The target is a GST C-terminal domain-containing protein from Mesangiospermae.

Target sequence: MEDKLVLLDLWASPFAMRIFGIGRKVWASKGEDQEAEKKELIEALKTMERELGDEHFFGGERIGFVDVALVPITSWFYTFETFVNFSIEAECPKFIAWSKRCLEKESVVKSLPDPKKIYGYALELKKKFGIA

Starting nanobody, numbered sequentially like the target: QVQLVESGGGLVQAGGSLRLSCAASRRTDDILLIAWFRQAPGKEREFVAKILLRFPDITYGDSVKGRFTISRDNAEYLVYLQMDSLKPEDTAVYYCAALVRDYRGKPRPDNVYWGQGTQVTVSS

Predicted starting complex, target first:
Amino acid sequence: MEDKLVLLDLWASPFAMRIFGIGRKVWASKGEDQEAEKKELIEALKTMERELGDEHFFGGERIGFVDVALVPITSWFYTFETFVNFSIEAECPKFIAWSKRCLEKESVVKSLPDPKKIYGYALELKKKFGIA
Amino acid sequence: QVQLVESGGGLVQAGGSLRLSCAASRRTDDILLIAWFRQAPGKEREFVAKILLRFPDITYGDSVKGRFTISRDNAEYLVYLQMDSLKPEDTAVYYCAALVRDYRGKPRPDNVYWGQGTQVTVSS
């Protein structure tokens, strides 16, 4: 990885890792614990939304390295929303708009797993490990 | 343009401490992150620690967790690396690097800057 991209990755990766970590906790928990983890997920996404600001992409007018590094987190959103019964778009509309703009790029879509296949995988994990 | 100058390196006995400084030519509020890397002779550059400056997030490399602490000063021009419980294997040239926001406040590869490095030598 080029030296310039190492720093960009060091900036972006904590957001992705935090969101994935909270997301696992949200779908693996129930009741008051799940509500607390859901609030943390929304706050993490709002932090990313604030960093995006009024720009179309983290790369500015065009998709850049940071956008490509972050967009895979969106492949789990269908699973999170379905298991937890809430709307990320209702809470973080600018972040969802950003994700849709990224997904308009054919090369990006082709590099990402299908959200429905992720949901199926997540269902298998819940069955295997007794997560209900 | 941003210039970074490391200082605080030197010779220290094992078990001792050093504090490295990374002085930036711009306020740290204009910088998105500062990171420390190190490189020993014949080895690849190793990540040591980073601090995000727009919101708190600190990460350490596995080999330094619990011994090194990264922080920033209130004057907003310096980032420190406090190195405690030093070992001979910590001997390296230490570099600071910065990701500086562009005019829109965004992370861009053309806004990455490196210092010249400072030598740390830990004798047994």

Nothing here was measured in a laboratory: every structure and every effect on binding is a model's prediction.

## Candidate 1: L32S and L52P

Do L32S and L52P strengthen, weaken or preserve binding relative to our first reference, the starting nanobody? They weaken it greatly, by this estimate.

The binder's L52, in CDR2, rests against target W11, which L32 in CDR1 just grazes. The candidate has no reliable bound structure. Serine gives up greasy surface and proline restricts the backbone, so either could disturb the fit around that tryptophan.

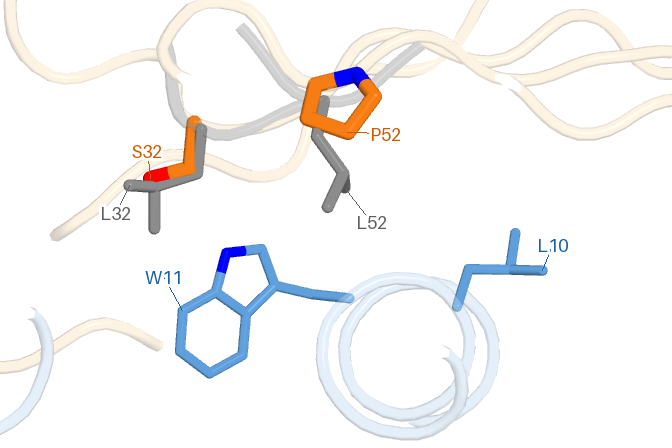
L32S and L52P are overlaid on the earlier pose near target L10 and W11, with old side chains gray, new ones orange and target residues blue. Throughout, dashed lines are the polar contacts of just the one model drawn; the text follows the consensus of the predictions, so the two can differ.

## Candidate 2: F55W and V112W

Is the F55W, V112W variant likely to gain or lose affinity? It is likely to lose a great deal.

In the reference, F55 of CDR2 sits against target F15, T47 and E51, while V112 of CDR3 meets target K4 and L7. With two tryptophans, no convincing complex emerges. Their bulk may be too much for one site or both.

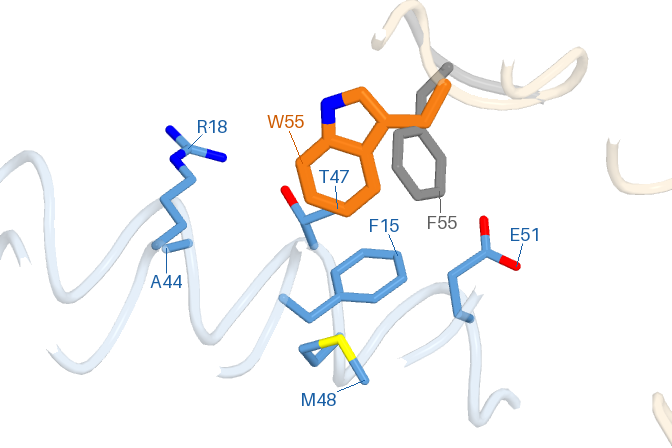
F55W is overlaid on the earlier pose near target F15, T47, M48 and E51.

## Candidate 3: K50E and T59L

Is there any binding benefit from K50E with T59L? Yes, a predicted benefit, and this candidate becomes the reference.

Both mutations lie in CDR2. K50 hydrogen-bonds to the backbone of target L10, whereas E50 simply packs against that residue. T59 has no lasting contact, but L59 reaches target P14, a nonpolar ring well suited to leucine.

Elsewhere, binder F55 gains target W11 and M48, and binder P56 gains target R18. In CDR3, R104 loses its packing against target E55 and its salt bridge to E61, and R108 loses its packing against target G59. Broader CDR2 packing plausibly outweighs these losses, though neither mutation can take the credit alone.

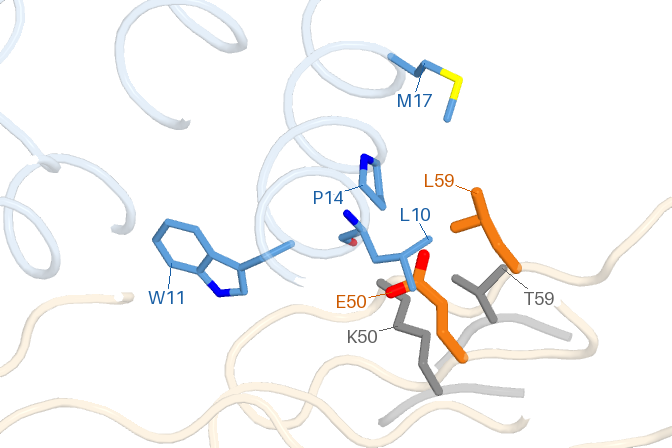
K50E and T59L are shown with target L10, W11, P14 and M17.

## Candidate 4: F55L and P109A

What is your best estimate for F55L with P109A: stronger, weaker or unchanged binding? Much weaker, according to the model.

The binder's F55 now touches target W11, F15, T47, M48 and E51, and P109 in CDR3 lies against target K4 and L8. Both replacements are smaller, and the candidate cannot be placed with confidence. Leucine may fail to cover the patch that the aromatic ring spans, while alanine may loosen CDR3.

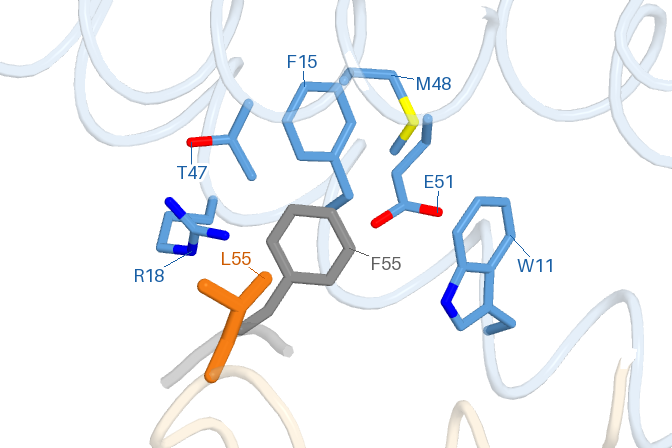
F55L is overlaid on the earlier pose near target W11, F15, T47 and M48.

## Candidate 5: R54N and P109E

Would you expect R54N with P109E to gain or lose affinity? A gain is predicted, so both mutations pass into the reference.

R54 in CDR2 only brushes target T47 and E51. The shorter N54 hydrogen-bonds to target W11 and E51, using an amide that can both donate and accept. In CDR3, E109 keeps proline's contact with target K4 and trades L8 for L5. Its negative charge may suit the lysine, although no salt bridge appears. Proline is evidently dispensable here, which casts more suspicion on F55L in candidate 4.

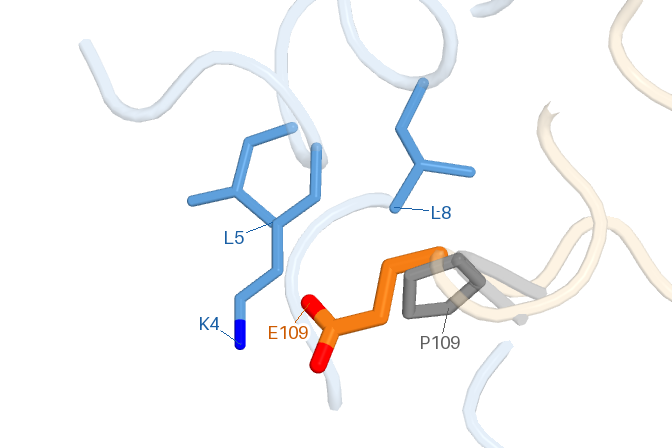
P109E is shown with target K4, L5 and L8.

## Candidate 6: N54I and L59Y

Does binding benefit from N54I and L59Y? No, the pair is a major predicted liability.

Isoleucine's side chain cannot make the hydrogen bonds that N54 offers target W11 and E51. Tyrosine puts a larger ring where L59 meets target P14. Either change could explain why no dependable binding arrangement is found.

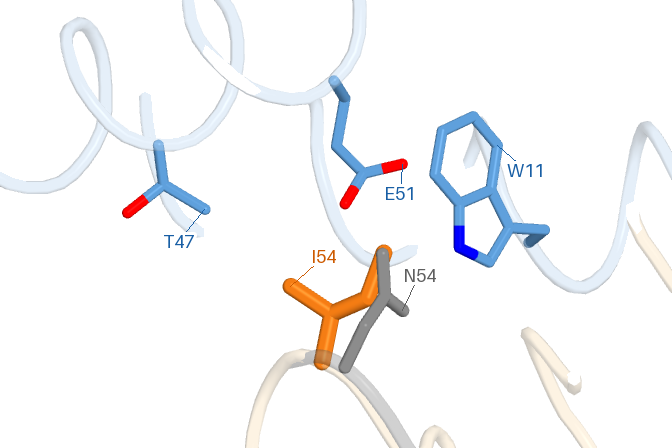
N54I is shown with target W11, T47 and E51.

## Candidate 7: P107T and R108Y

Do you estimate that P107T and R108Y strengthen, weaken or preserve binding? They weaken it sharply, by this prediction.

In the reference's CDR3, P107 leans on target W11, while R108 barely reaches target L8, F58 and G59. The candidate's placement is uncertain. Proline rings stack well on tryptophan, so the polar threonine may forfeit a useful contact, though tyrosine could also crowd the loop.

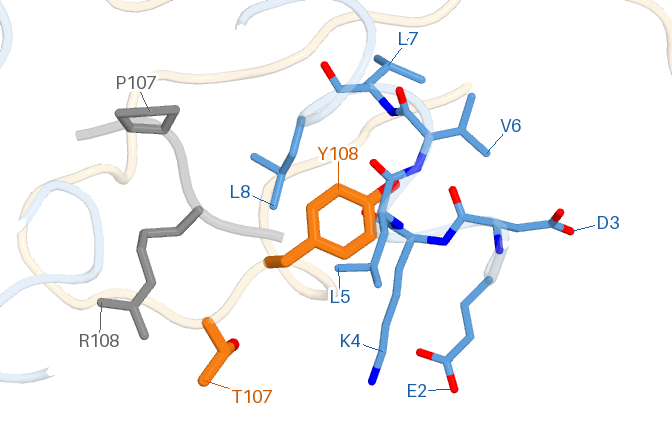
R108Y and P107T are overlaid on the earlier pose beside target residues E2 through L8.

## Candidate 8: P56V and A97V

Is affinity likely to rise or fall with P56V and A97V? It is likely to fall a long way.

P56 in CDR2 contacts target R18, and A97 at the base of CDR3 contacts target L7. The valines keep both sites nonpolar, yet yield no trustworthy complex. Perhaps CDR2 needs proline's rigidity, or the space beside L7 admits only a small side chain.

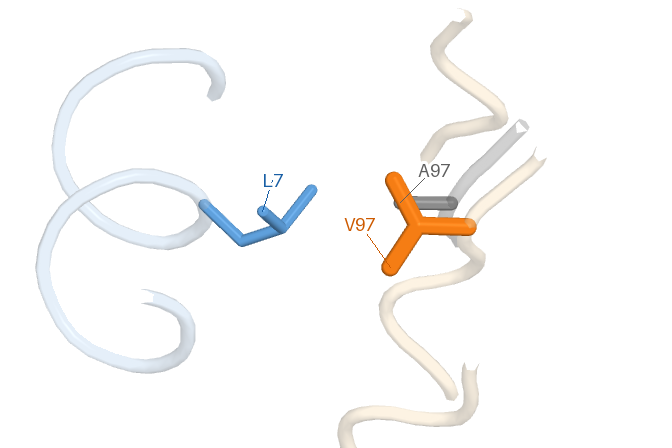
A97V is shown with target L7.

## Candidate 9: L33D and L99F

Is there any binding advantage in L33D with L99F? None is predicted, and the cost is large.

L33 in CDR1 covers target L7, L10 and W11, and L99 in CDR3 covers L7, L8 and W11. The candidate has no credible docked position. Burying aspartate against this greasy helix face would be costly, and phenylalanine may not fit where leucine does.

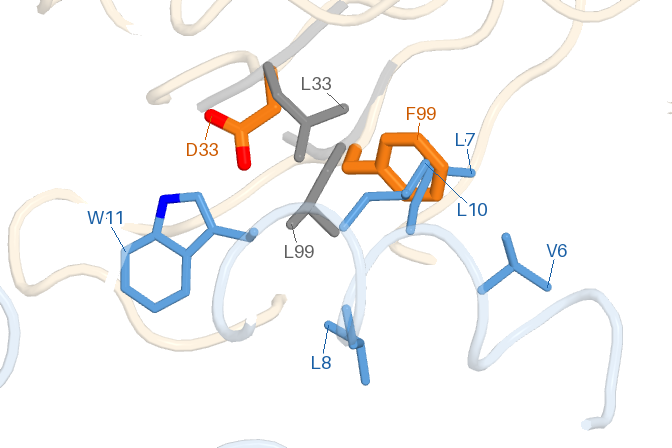
L99F and L33D are overlaid on the earlier pose near target L7, L8, L10 and W11.

## Candidate 10: D29S and D110E

How would you judge D29S with D110E: does binding strengthen, weaken or hold? It strengthens, by this estimate, making this candidate the reference.

Neither position 29 in CDR1 nor position 110 in CDR3 touches the target steadily, before or after. The starting design's salt bridge from D110 to target K4 is already gone. The only contact change is that framework W114 loses target L7, so the contacts do not explain the improvement.

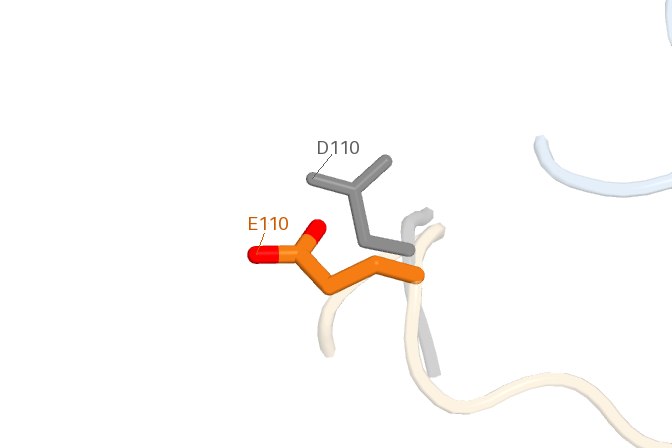
D110E is shown with no target residue close enough to draw.

## Candidate 11: E50Q and F55Y

Is the E50Q, F55Y variant likely to gain or lose affinity? It is expected to lose heavily.

E50 lies against target L10, and F55 against target W11, F15, T47 and M48. Removing one charge and adding one hydroxyl looks conservative, but the model no longer settles on a complex. Position 50 has accommodated both lysine and glutamate, so the likelier problem is a hydroxyl in F55's largely nonpolar niche, though the pairing leaves this unproven.

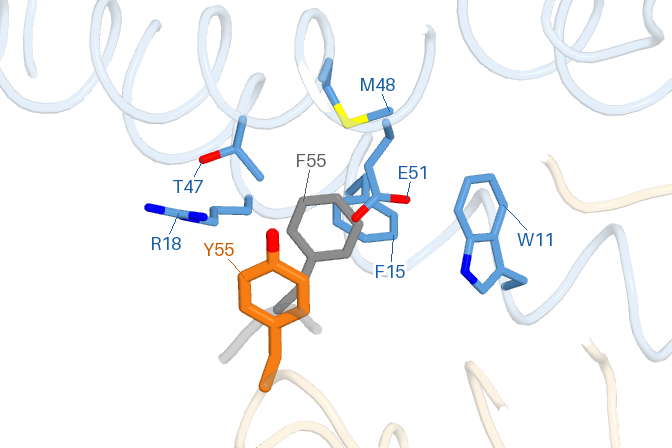
F55Y is shown with target W11, F15, T47 and M48.

## Candidate 12: L53M and Y103E

Does any binding benefit come from L53M and Y103E? No, they are a predicted liability, and the reference stands.

Position 53 in CDR2 and position 103 in CDR3 make no persistent target contact in either design. However, binder N54 loses its hydrogen bond to target W11. A shift in the neighboring backbone could be responsible, suggesting that residues outside the interface help position those within it.

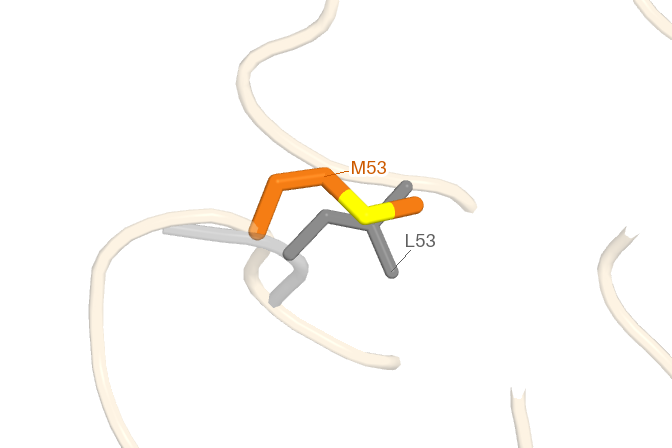
L53M is shown with no target residue near enough to draw.

## Candidate 13: N54R and D57T

By your estimate, do N54R and D57T strengthen, weaken or preserve binding? They weaken it severely, in the model.

N54 hydrogen-bonds to target W11 and E51. D57, also in CDR2, packs against target P14 and R18 and forms a salt bridge with R18, which neutral threonine cannot replace. No reliable complex remains. Earlier designs dock with R54, so losing the aspartate may be what makes this setback so large.

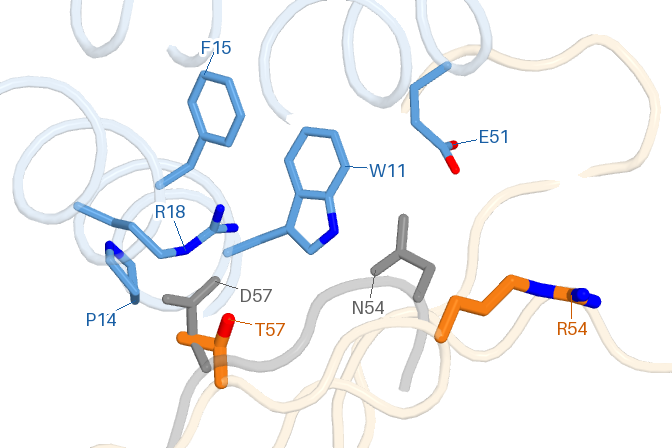
D57T and N54R are overlaid on the earlier pose near target W11, P14, R18 and E51.

## Candidate 14: A35F and P107I

Should A35F with P107I gain or lose affinity? A large loss is likely.

A35 in CDR1 just skims target L10, and P107 fits against target W11 and V66. The candidate finds no well-defined binding position. Phenylalanine may overfill the space beside L10. Alternatively, since both threonine and isoleucine at 107 accompany losses, proline's shape may matter more than hydrophobicity.

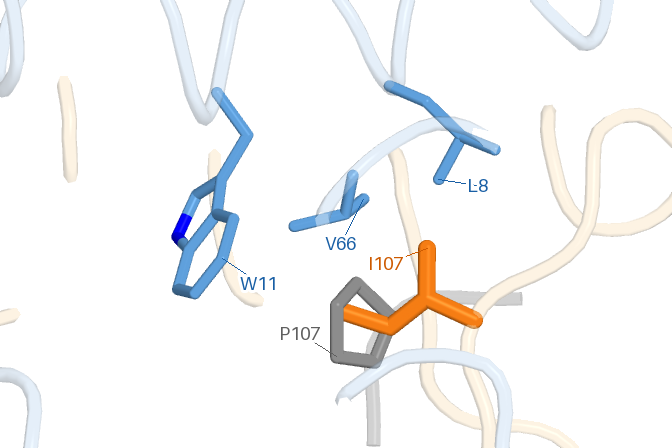
P107I is overlaid on the earlier pose near target L8, W11 and V66.

## Candidate 15: L33S and G105D

Is there a binding benefit from L33S and G105D? None: the predicted penalty is large.

Serine removes most of the side chain that L33 lays across target L7, L10 and W11. Aspartate brings negative charge to CDR3 where G105 grazes the acidic target E51. Lost packing, repulsion or both could explain the absence of a confident bound structure.

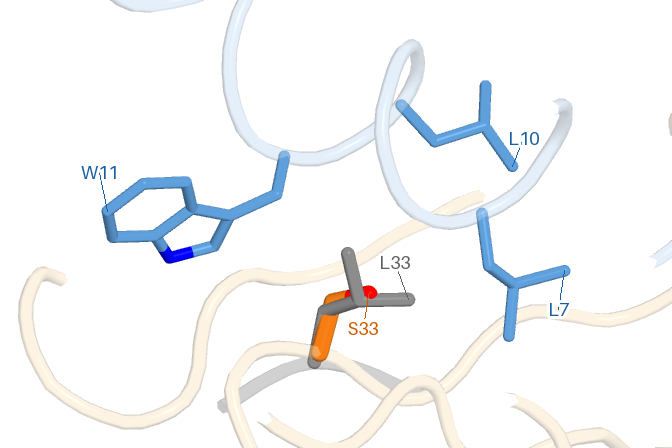
L33S is overlaid on the earlier pose near target L7, L10 and W11.

## What the predictions favor

The best design is candidate 10, carrying D29S, K50E, R54N, T59L, P109E and D110E. Its predicted binding is far better than the starting nanobody's, with moderate confidence in the interface.

Final sequence: QVQLVESGGGLVQAGGSLRLSCAASRRTSDILLIAWFRQAPGKEREFVAEILLNFPDILYGDSVKGRFTISRDNAEYLVYLQMDSLKPEDTAVYYCAALVRDYRGKPREENVYWGQGTQVTVSS

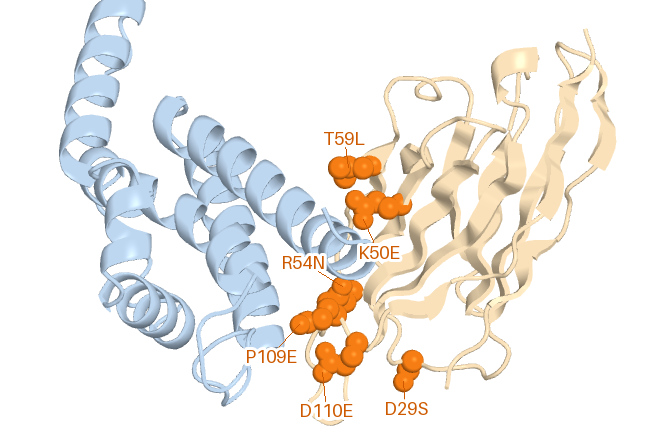
The final complex shows the target in pale blue, the binder in pale orange and side chains that differ from the start as orange spheres.

The predictions favor close nonpolar packing on the helix face formed by target L7, L8, L10 and W11. The binder supplies leucines at 32, 33, 52 and 99, framework phenylalanines at 37 and 47, a small A97 and the ring of P107. Nearby, binder F55 spans target W11, F15, T47 and M48, and binder L59 covers target P14.

Around this core, they favor matched polar partners. Binder N54 hydrogen-bonds to target W11 and E51, and K106 to the backbone of target E51 and L52. Binder D57 pairs with target R18, while binder R45, R101 and R104 pair with target D3, E51 and E55, respectively.

They argue against polar residues at binder position 33, replacing F55 or P107, removing the charge at 57, and adding bulk at 35, 97, 99 or 112. Because every mutation comes with a partner, each of these cautions remains an inference.